# Nanobody mutants against a bacterial cupin

The target is a bacterial cupin, possibly a single domain of the protein.

Target sequence: MKATIKYFDKAQEYYFQEGCFITEVSNSSDDEGLSIVQARVEPGRTTAWHFLTESVERYVILEGCGEVELGKQEISRVKAGDVVIIPAGMLQRITNNGKQDLKFLAICSPRFKTESYREG

Starting nanobody, numbered sequentially along the chain: QVQLQESGGGLVQAGGSLRLSCAASGNLFSWVAEGWYRQAPGKEREFVAGIWTVGERQADSVKGRFTISRDNAKNTVYLQMNSLKPEDTAVYYCAAMMMLQSGIYWGQGTQVTVSS

Structure prediction before any mutation:
């Protein structure tokens, strides 16, 4: 792996069936150990229950507030600066019950691959 | 790889209808999700509608007017656009996510112009 810069490009934002918008920042075979995306959850939306079969996922909250549910346990509130660490195989979802976008980085180790995603 | 080809754009009067098509070619056996996006002059690209195996969604600005559908035999996704408004004027892009891939593939875009 050589040193590189991955520039943020909002024009590449897409809607993912989980219920949020995704902008991939870094996710390629050049770095199998880790991927980074920005997720954007619109006000009033809850992402679908899901888990990743092969990756630990971390939400690093950038903007807004959310209510996260892990393993269908009690709701935990999170705000900008907070980090949610989610083991592989654990069901997860997050709700934006605020009036502004909830934005966070989703950081997966090893890197996210679509086949790892499972609906719960 | 996968190639996406949009068609069906053009000039239409307000209140009219258009049907956009997005034909896929290449390695087609791993579709996960597809969608339509649009970009008006001087604006950022925005989500219009998406479709996947068990669901679909339209952006709030087009809900009730646009319908997304897929013809698996033709590997083609459609956007039926009804009750068009001048605000719908944009380049419309088809996009697809594939199994075993990260990220999303984009088409070249097709122009839709709605005259008042």
């Amino acid at each position: 792996m050589k040193a590189t810069i991955k520039y943020f490009d909002k024009a590449q934002e897409y809607y993912f069936q989980e219920g949020c918008f995704i902008t991939e920042v870094s996710n390629s075979s050049d770095d199998e150990g880790l991927s980074i995306v920005q997720a954007r959850v619109e006000p009033g939306r809850t992402t679908a229950w899901h888990f990743l079969t092969e990756s630990v996922e971390r939400y690093v909250i950038l903007e807004g507030c959310g209510e996260v549910e892990l393993g269908k346990q009690e709701i935990s509130r999170v705000k900008a600066g907070d980090v949610v660490i989610i083991p592989a195989g654990m069901l997860q979802r997050i709700t934006n019950n605020g009036k502004q976008d909830l934005k966070f980085l989703a950081i997966c180790s090893p890197r996210f691959k679509t086949e790892s995603y499972r609906e719960g | 790889q996968v190639q996406l080809q949009e068609s069906g754009g053009g000039l239409v009067q307000a209140g009219g209808s258009l049907r956009l098509s997005c034909a896929a070619s290449g390695n087609l056996f791993s579709w996960v999700a597809e969608g339509w996006y649009r970009q008006a002059p001087g604006k950022e690209r925005e989500f219009v509608a998406g479709i996947w195996t068990v669901g679909e969604r339209q952006a709030d600005s087009v809900k009730g007017r646009f319908t997304i559908s897929r013809d698996n035999a033709k590997n083609t996704v459609y956007l039926q656009m009804n009750s068009l408004k001048p605000e719908d004027t944009a380049v419309y892009y088809c996009a697809a996510m594939m199994m075993l891939q990260s990220g999303i593939y984009w088409g070249q875009g097709t122009q839709v112009t709605v005259s008042s």

All structures and effects on binding here are computed estimates, not measurements.

## 1. Arg57Val, Met97Phe, Gly103Arg

Predicted affinity is lower than for the starting design, which remains the baseline. There, Arg57 in CDR2 hydrogen-bonds to target Tyr15 and forms a salt bridge with Glu42, neither of which valine can do. In CDR3, Met97 rests against target Tyr14, Phe16 and Thr114, and the Gly103 backbone bonds to Glu24. The mutant has no reliable pose, so its contacts are unknown.

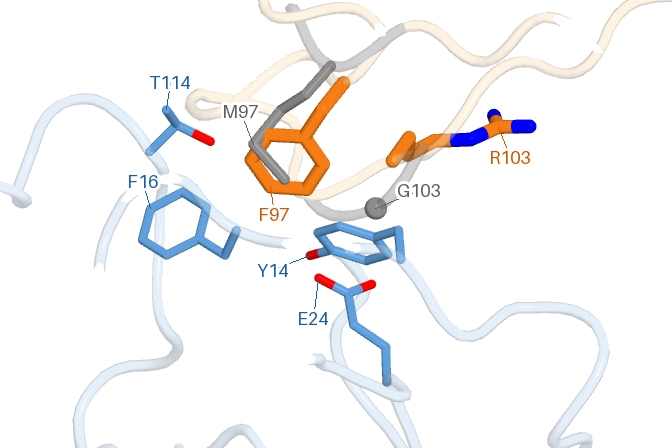
Met97Phe and Gly103Arg laid onto the earlier pose near target Tyr14, Phe16, Glu24 and Thr114, with old side chains gray, new ones orange and target residues blue. The close-ups each come from a single predicted structure, whose polar contacts are dashed; only those that persist from model to model count as bonds in the text.

## 2. Val32Tyr, Arg57Glu, Leu100Asn, Ser102Tyr

The modelled interaction gets weaker, and the pose is uncertain. Glu57 reverses the charge facing target Glu42, a plausible source of repulsion. The other mutations alter residues that touch target Thr114, Glu115 and Asn27, respectively, and may also contribute.

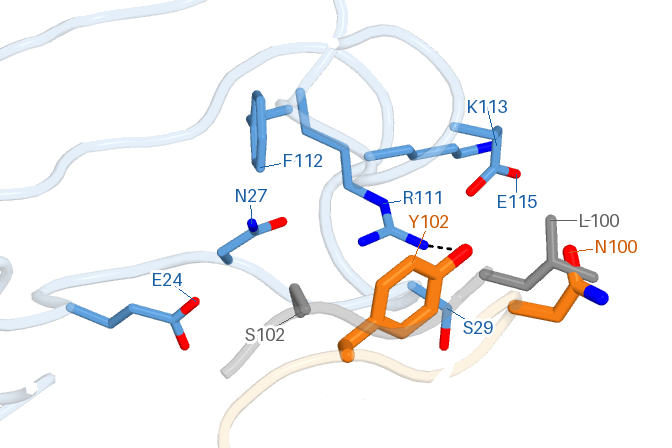
Ser102Tyr and Leu100Asn, with target residues including Asn27 and Glu115.

## 3. Ala33Ser, Trp52Ile, Arg57Tyr

This combination is predicted to diminish binding. Ala33 in CDR1 only grazes target Gln17, whereas Trp52 in CDR2 lies against Tyr15 and Gln17. The mutant gives up both that ring and the Arg57 salt bridge, and no dependable pose shows which matters.

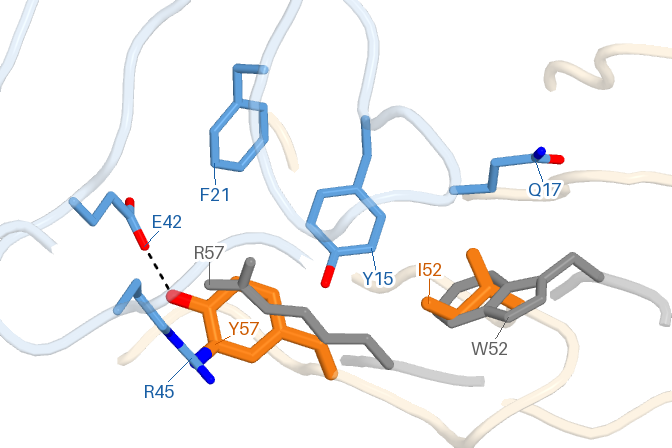
Arg57Tyr and Trp52Ile near target Tyr15, Gln17, Phe21, Glu42 and Arg45.

## 4. Arg57Tyr, Leu100Phe, Ser102Asn, Ile104His

The mutant comes out behind in the prediction, with its placement unresolved. Position 57 again loses its charge, while CDR3 changes where it meets target Glu115, Asn27 and Tyr14. Polar histidine may suit the Tyr14 ring less than isoleucine does.

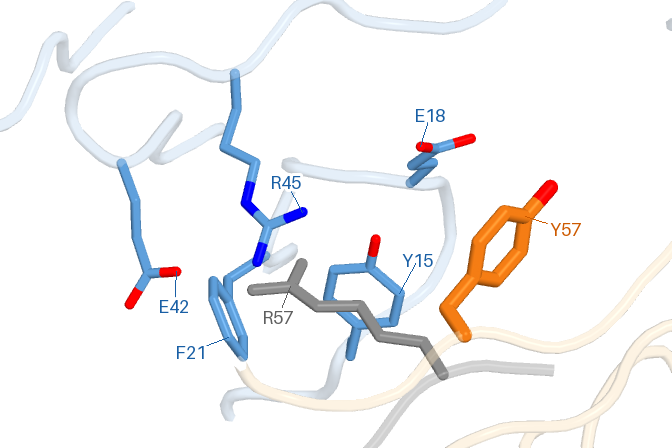
Arg57Tyr beside target Tyr15, Phe21, Glu42 and Arg45.

## 5. Val32Leu, Val54Pro, Arg57Leu, Leu100Asn

Predicted affinity is lower, so the starting design stays the baseline. Leu57 offers no polar partner for target Glu42, and proline restricts the CDR2 backbone where Val54 brushes Glu119. Contacts with target Thr114 and Glu115 are also at stake, but the pose is too uncertain to identify a cause.

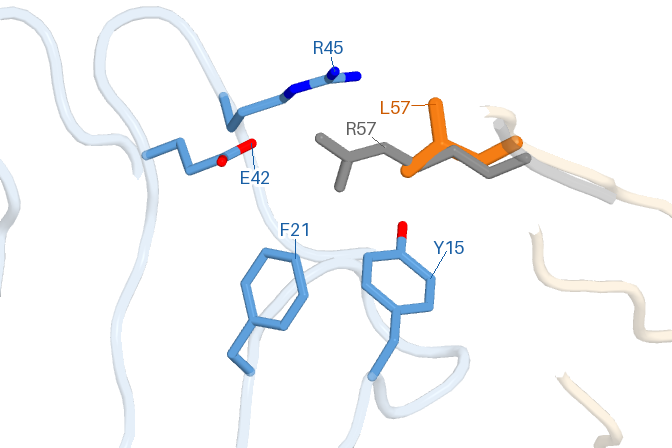
Arg57Leu near target Tyr15, Phe21, Glu42 and Arg45.

## 6. Trp52Thr, Met97Lys, Leu100Val, Ile104Leu

The modelled interaction gets much stronger, and this mutant becomes the baseline. The pose shifts. Thr52 still meets target Tyr15 and Gln17 and now reaches Phe16. Lys97 leaves target Phe16 and Thr114 but keeps Tyr14 and gains a salt bridge with Glu24, as suits a long aliphatic chain with a positive tip. Leu104 keeps Tyr14 and adds packing and a backbone hydrogen bond with target Gln12. Val100 has no consistent partner.

Elsewhere, Val32 settles against target Phe16 and Val54 against Gln17. Framework Tyr37 leaves target Tyr14 and moves its hydrogen bond from the Tyr15 backbone to that of Glu13, while Arg57 loses its bond to Tyr15. No single mutation can take the credit.

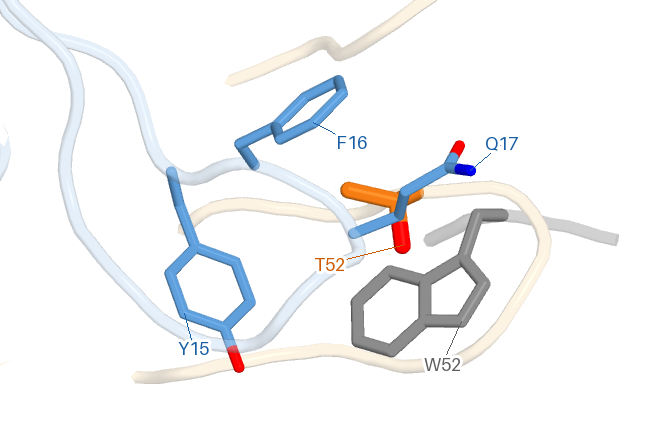
Trp52Thr beside target Tyr15, Phe16 and Gln17.

## 7. Thr52Arg

This mutation alone is predicted to diminish binding sharply and is dropped. Thr52 fits against target Tyr15, Phe16 and Gln17, and a long, charged side chain probably suits that spot poorly in the shifted pose. No convincing alternative pose emerges.

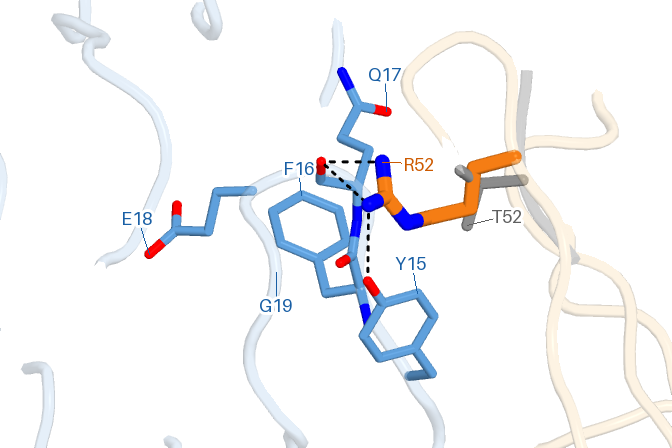
Thr52Arg near the target stretch from Tyr15 to Gly19.

## 8. Gly50Arg, Lys97Gln, Gly103Asp, Leu104Tyr

Predicted affinity is far lower, with no trustworthy pose. Gln97 cannot keep the salt bridge to target Glu24, and Asp103 puts a negative charge where the backbone bonds to that same acid. Arg50 adds bulk near target Tyr15, as Tyr104 does near Gln12 and Tyr14.

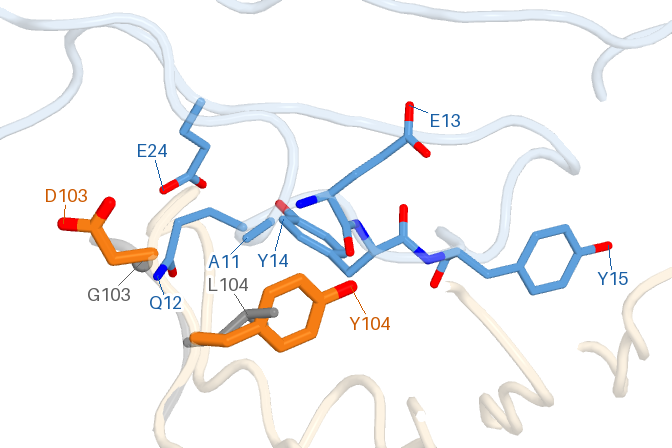
Gly103Asp and Leu104Tyr laid onto the earlier pose, near target Gln12, Tyr14 and Glu24.

## 9. Arg57His

This mutation is predicted to boost binding and joins the baseline. Arginine lies against target Tyr15 and pairs with Glu42, but also sits near the positive Arg45 of the target. Histidine keeps Tyr15, adds Phe21 and hydrogen-bonds to Glu42. A compact, largely neutral ring likely satisfies both the aromatic and acidic neighbours while easing the repulsion.

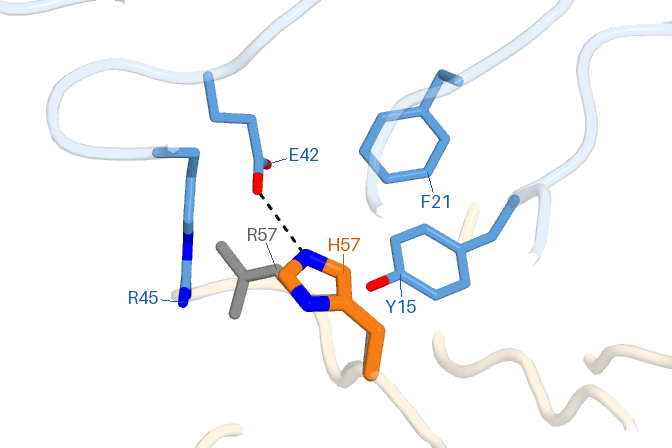
Arg57His among target Tyr15, Phe21, Glu42 and Arg45.

## 10. Thr53Tyr, Val54Pro, Lys97Arg, Ser102Leu

The mutant falls far behind in the prediction and cannot be placed with confidence. Arg97 preserves the charge facing target Glu24 but has a broader tip, and Pro54 may distort CDR2 at target Gln17. Thr53 and Ser102 only skim the target in the baseline. The cause remains open.

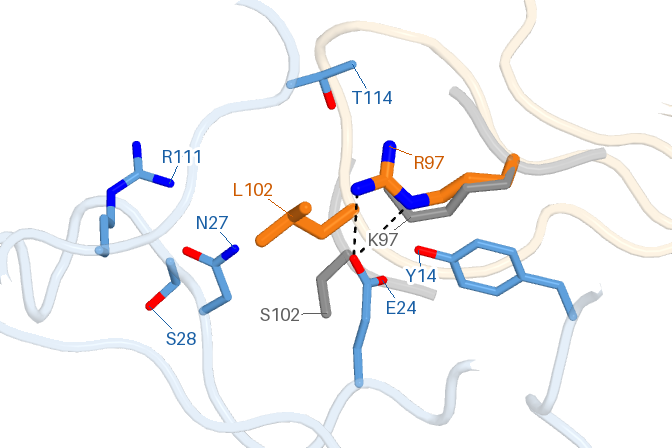
Lys97Arg and Ser102Leu, with target residues including Tyr14, Glu24 and Asn27.

## 11. Thr53Arg, Gln101Gly, Gly103Pro

Predicted affinity is higher, and all three mutations carry forward. Where Gln101 only grazes target Glu24, Gly101 hydrogen-bonds to it through the backbone. Pro103 lightly touches target Gln12, and Arg53 has no lasting contact. Val100 gains target Phe112, while Met99 leaves Thr114 and Leu104 leaves Tyr14. Flexible glycine and rigid proline may together reshape CDR3 favorably.

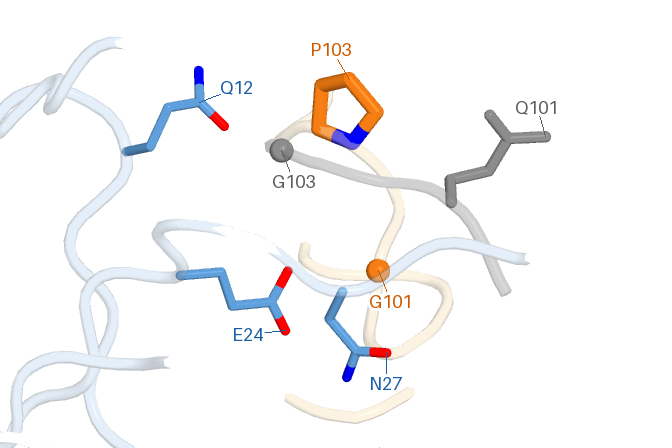
Gln101Gly and Gly103Pro near target Gln12, Glu24 and Asn27, with the old binder laid onto the new pose.

## 12. Val32Tyr, Val54Tyr, His57Trp, Leu104Ser

The modelled interaction gets much weaker, and no clear pose is found. Large rings replace smaller side chains facing target Phe16, Gln17 and the Tyr15/Phe21 pair, possibly crowding them. Ser104 meanwhile offers less surface to target Gln12.

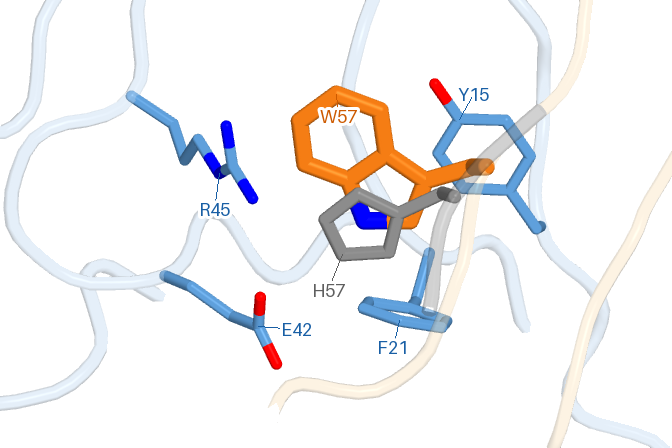
His57Trp near target Tyr15, Phe21, Glu42 and Arg45.

## 13. Val32Ile, His57Tyr, Leu104Thr

Predicted affinity is much lower, although several contacts are added. Ile32 reaches target Tyr14 as well as Phe16, Tyr57 keeps histidine's partners and also presses on target Arg45, and Val100 gains Lys113. Thr104, however, loses the backbone bond and most of the packing with target Gln12. That may contribute, but the contacts do not clearly explain so large a drop.

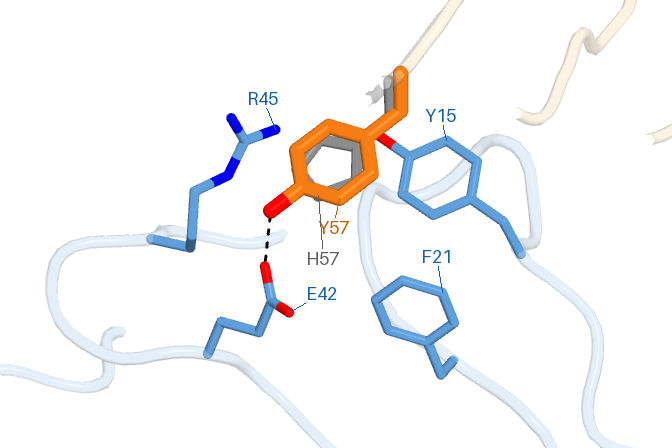
His57Tyr beside target Tyr15, Phe21, Glu42 and Arg45.

## 14. Ala33Asp, Val100Thr, Pro103Glu, Leu104Val

These mutations are predicted to diminish binding greatly. The pose shifts, with Asp33 meeting target Phe16 and bonding to the Gln17 backbone. Thr100 trades target Phe112 for Glu115, Val104 trades Gln12 for Tyr14, and Glu103 finds no partner. Val32 and Thr52 lose target Phe16, and Tyr37 returns to its starting contacts, suggesting that the rearrangement from mutant 6 is partly undone.

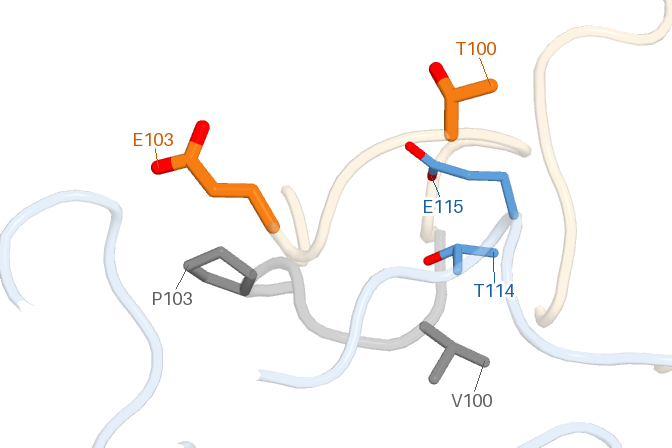
Val100Thr and Pro103Glu near target Thr114 and Glu115, with the old binder laid onto the new pose.

## 15. Val100Met, Gly101Ala, Pro103Tyr, Leu104Arg

This mutant comes out well behind in the prediction, leaving mutant 11 as the baseline. Met100 loses target Phe112, and Ala101 loses the backbone bond to Glu24. Tyr103 leans on target Gln12, and Arg104 bonds to the backbone from Ala11 to Glu13, but these gains apparently do not compensate.

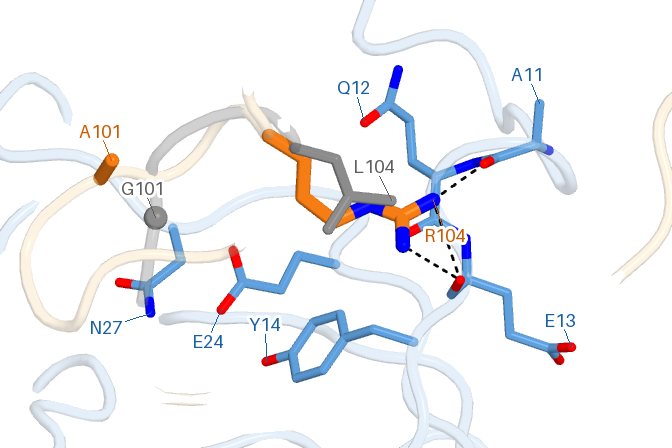
Leu104Arg and Gly101Ala near target Ala11 to Tyr14, Glu24 and Asn27.

## 16. Ala33Ser, Val54Gly, Met99Glu, Ser102Ile

The modelled interaction gets stronger, making this the new baseline. Ala33 only brushes target Tyr14 and Tyr15, while Ser33 sits against Tyr14 and hydrogen-bonds to the Tyr15 backbone. Val100 also gains target Lys113. Gly54 loosens contact with target Gln17, and positions 99 and 102 still touch little or nothing. The small hydroxyl is a plausible contributor, but it is not tested alone and also appears in mutant 3, on a different background.

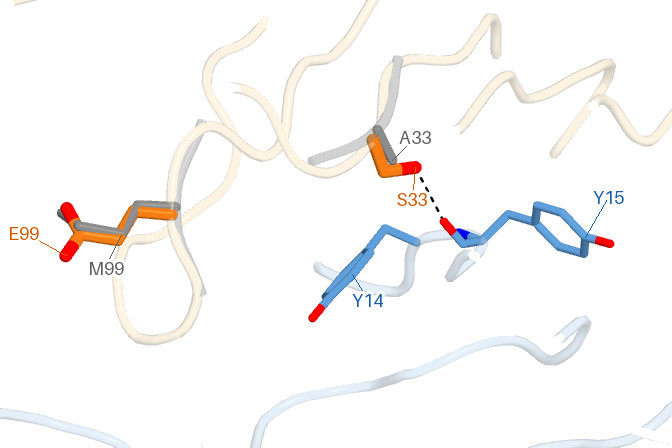
Ala33Ser and Met99Glu, with target Tyr14 and Tyr15.

## 17. Pro103Lys

Predicted affinity is lower, so proline stays. Lys103 rests on target Gln12, and Glu99, Ile102 and Leu104 gain target Thr114, Glu24 and Tyr14, respectively. However, Val100 loses target Phe112 and Lys113, and Gly101 loses its bond to Glu24. Proline probably helps by holding the loop in shape for its neighbours.

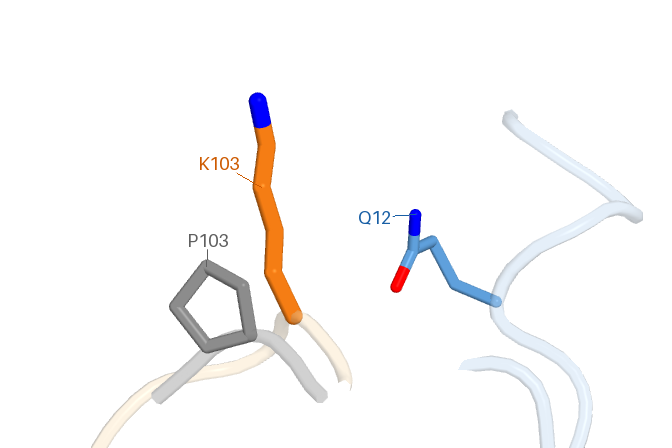
Pro103Lys beside target Gln12.

## 18. Leu28Ile

Predicted affinity is essentially unchanged, and the baseline keeps leucine. Neither side chain at this CDR1 position makes sustained contact with the target, consistent with a neutral swap.

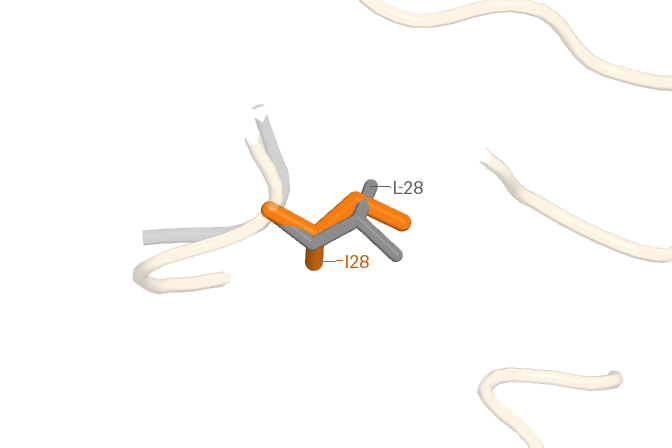
Leu28Ile, with no target residue close enough to draw.

## The best design and what the target favors

Mutant 16 is the best overall, with a confidently modelled interface and much higher predicted affinity than the start. It combines the mutations from mutants 6, 9, 11 and 16.

Final sequence: QVQLQESGGGLVQAGGSLRLSCAASGNLFSWVSEGWYRQAPGKEREFVAGITRGGEHQADSVKGRFTISRDNAKNTVYLQMNSLKPEDTAVYYCAAKMEVGIPLYWGQGTQVTVSS

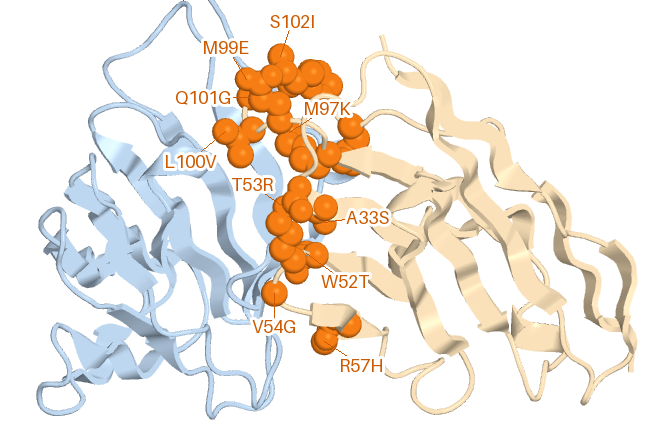
The whole final complex, with the target pale blue, the binder pale orange and side chains that differ from the start as orange spheres.

The predictions favor compact side chains along the target stretch from Tyr14 to Gln17: hydrophobic Val32 at Phe16, and hydroxyl-bearing Ser33 and Thr52. At position 57 they favor histidine, a small polar ring that meets target Tyr15 and Phe21 and bonds to Glu42. Framework Phe47 shares those aromatic partners, while Tyr37 bonds to the target Glu13 backbone and Glu44 pairs with target Lys10.

In CDR3, the favored arrangement offers target Glu24 a positive charge from Lys97 and a backbone bond from Gly101. Aliphatic Val100 meets target Phe112 and Lys113, Leu104 meets Gln12, and Pro103 appears to shape the loop.

The clearest things to avoid, on these predictions, are arginine at 52 and lysine in place of Pro103. Replacing Lys97 or Leu104, or putting larger rings at 32 and 57, also fares poorly, though only tested in combination. Extra contacts do not ensure a better prediction, especially when those with target Gln12, Glu24 or Phe112 are lost.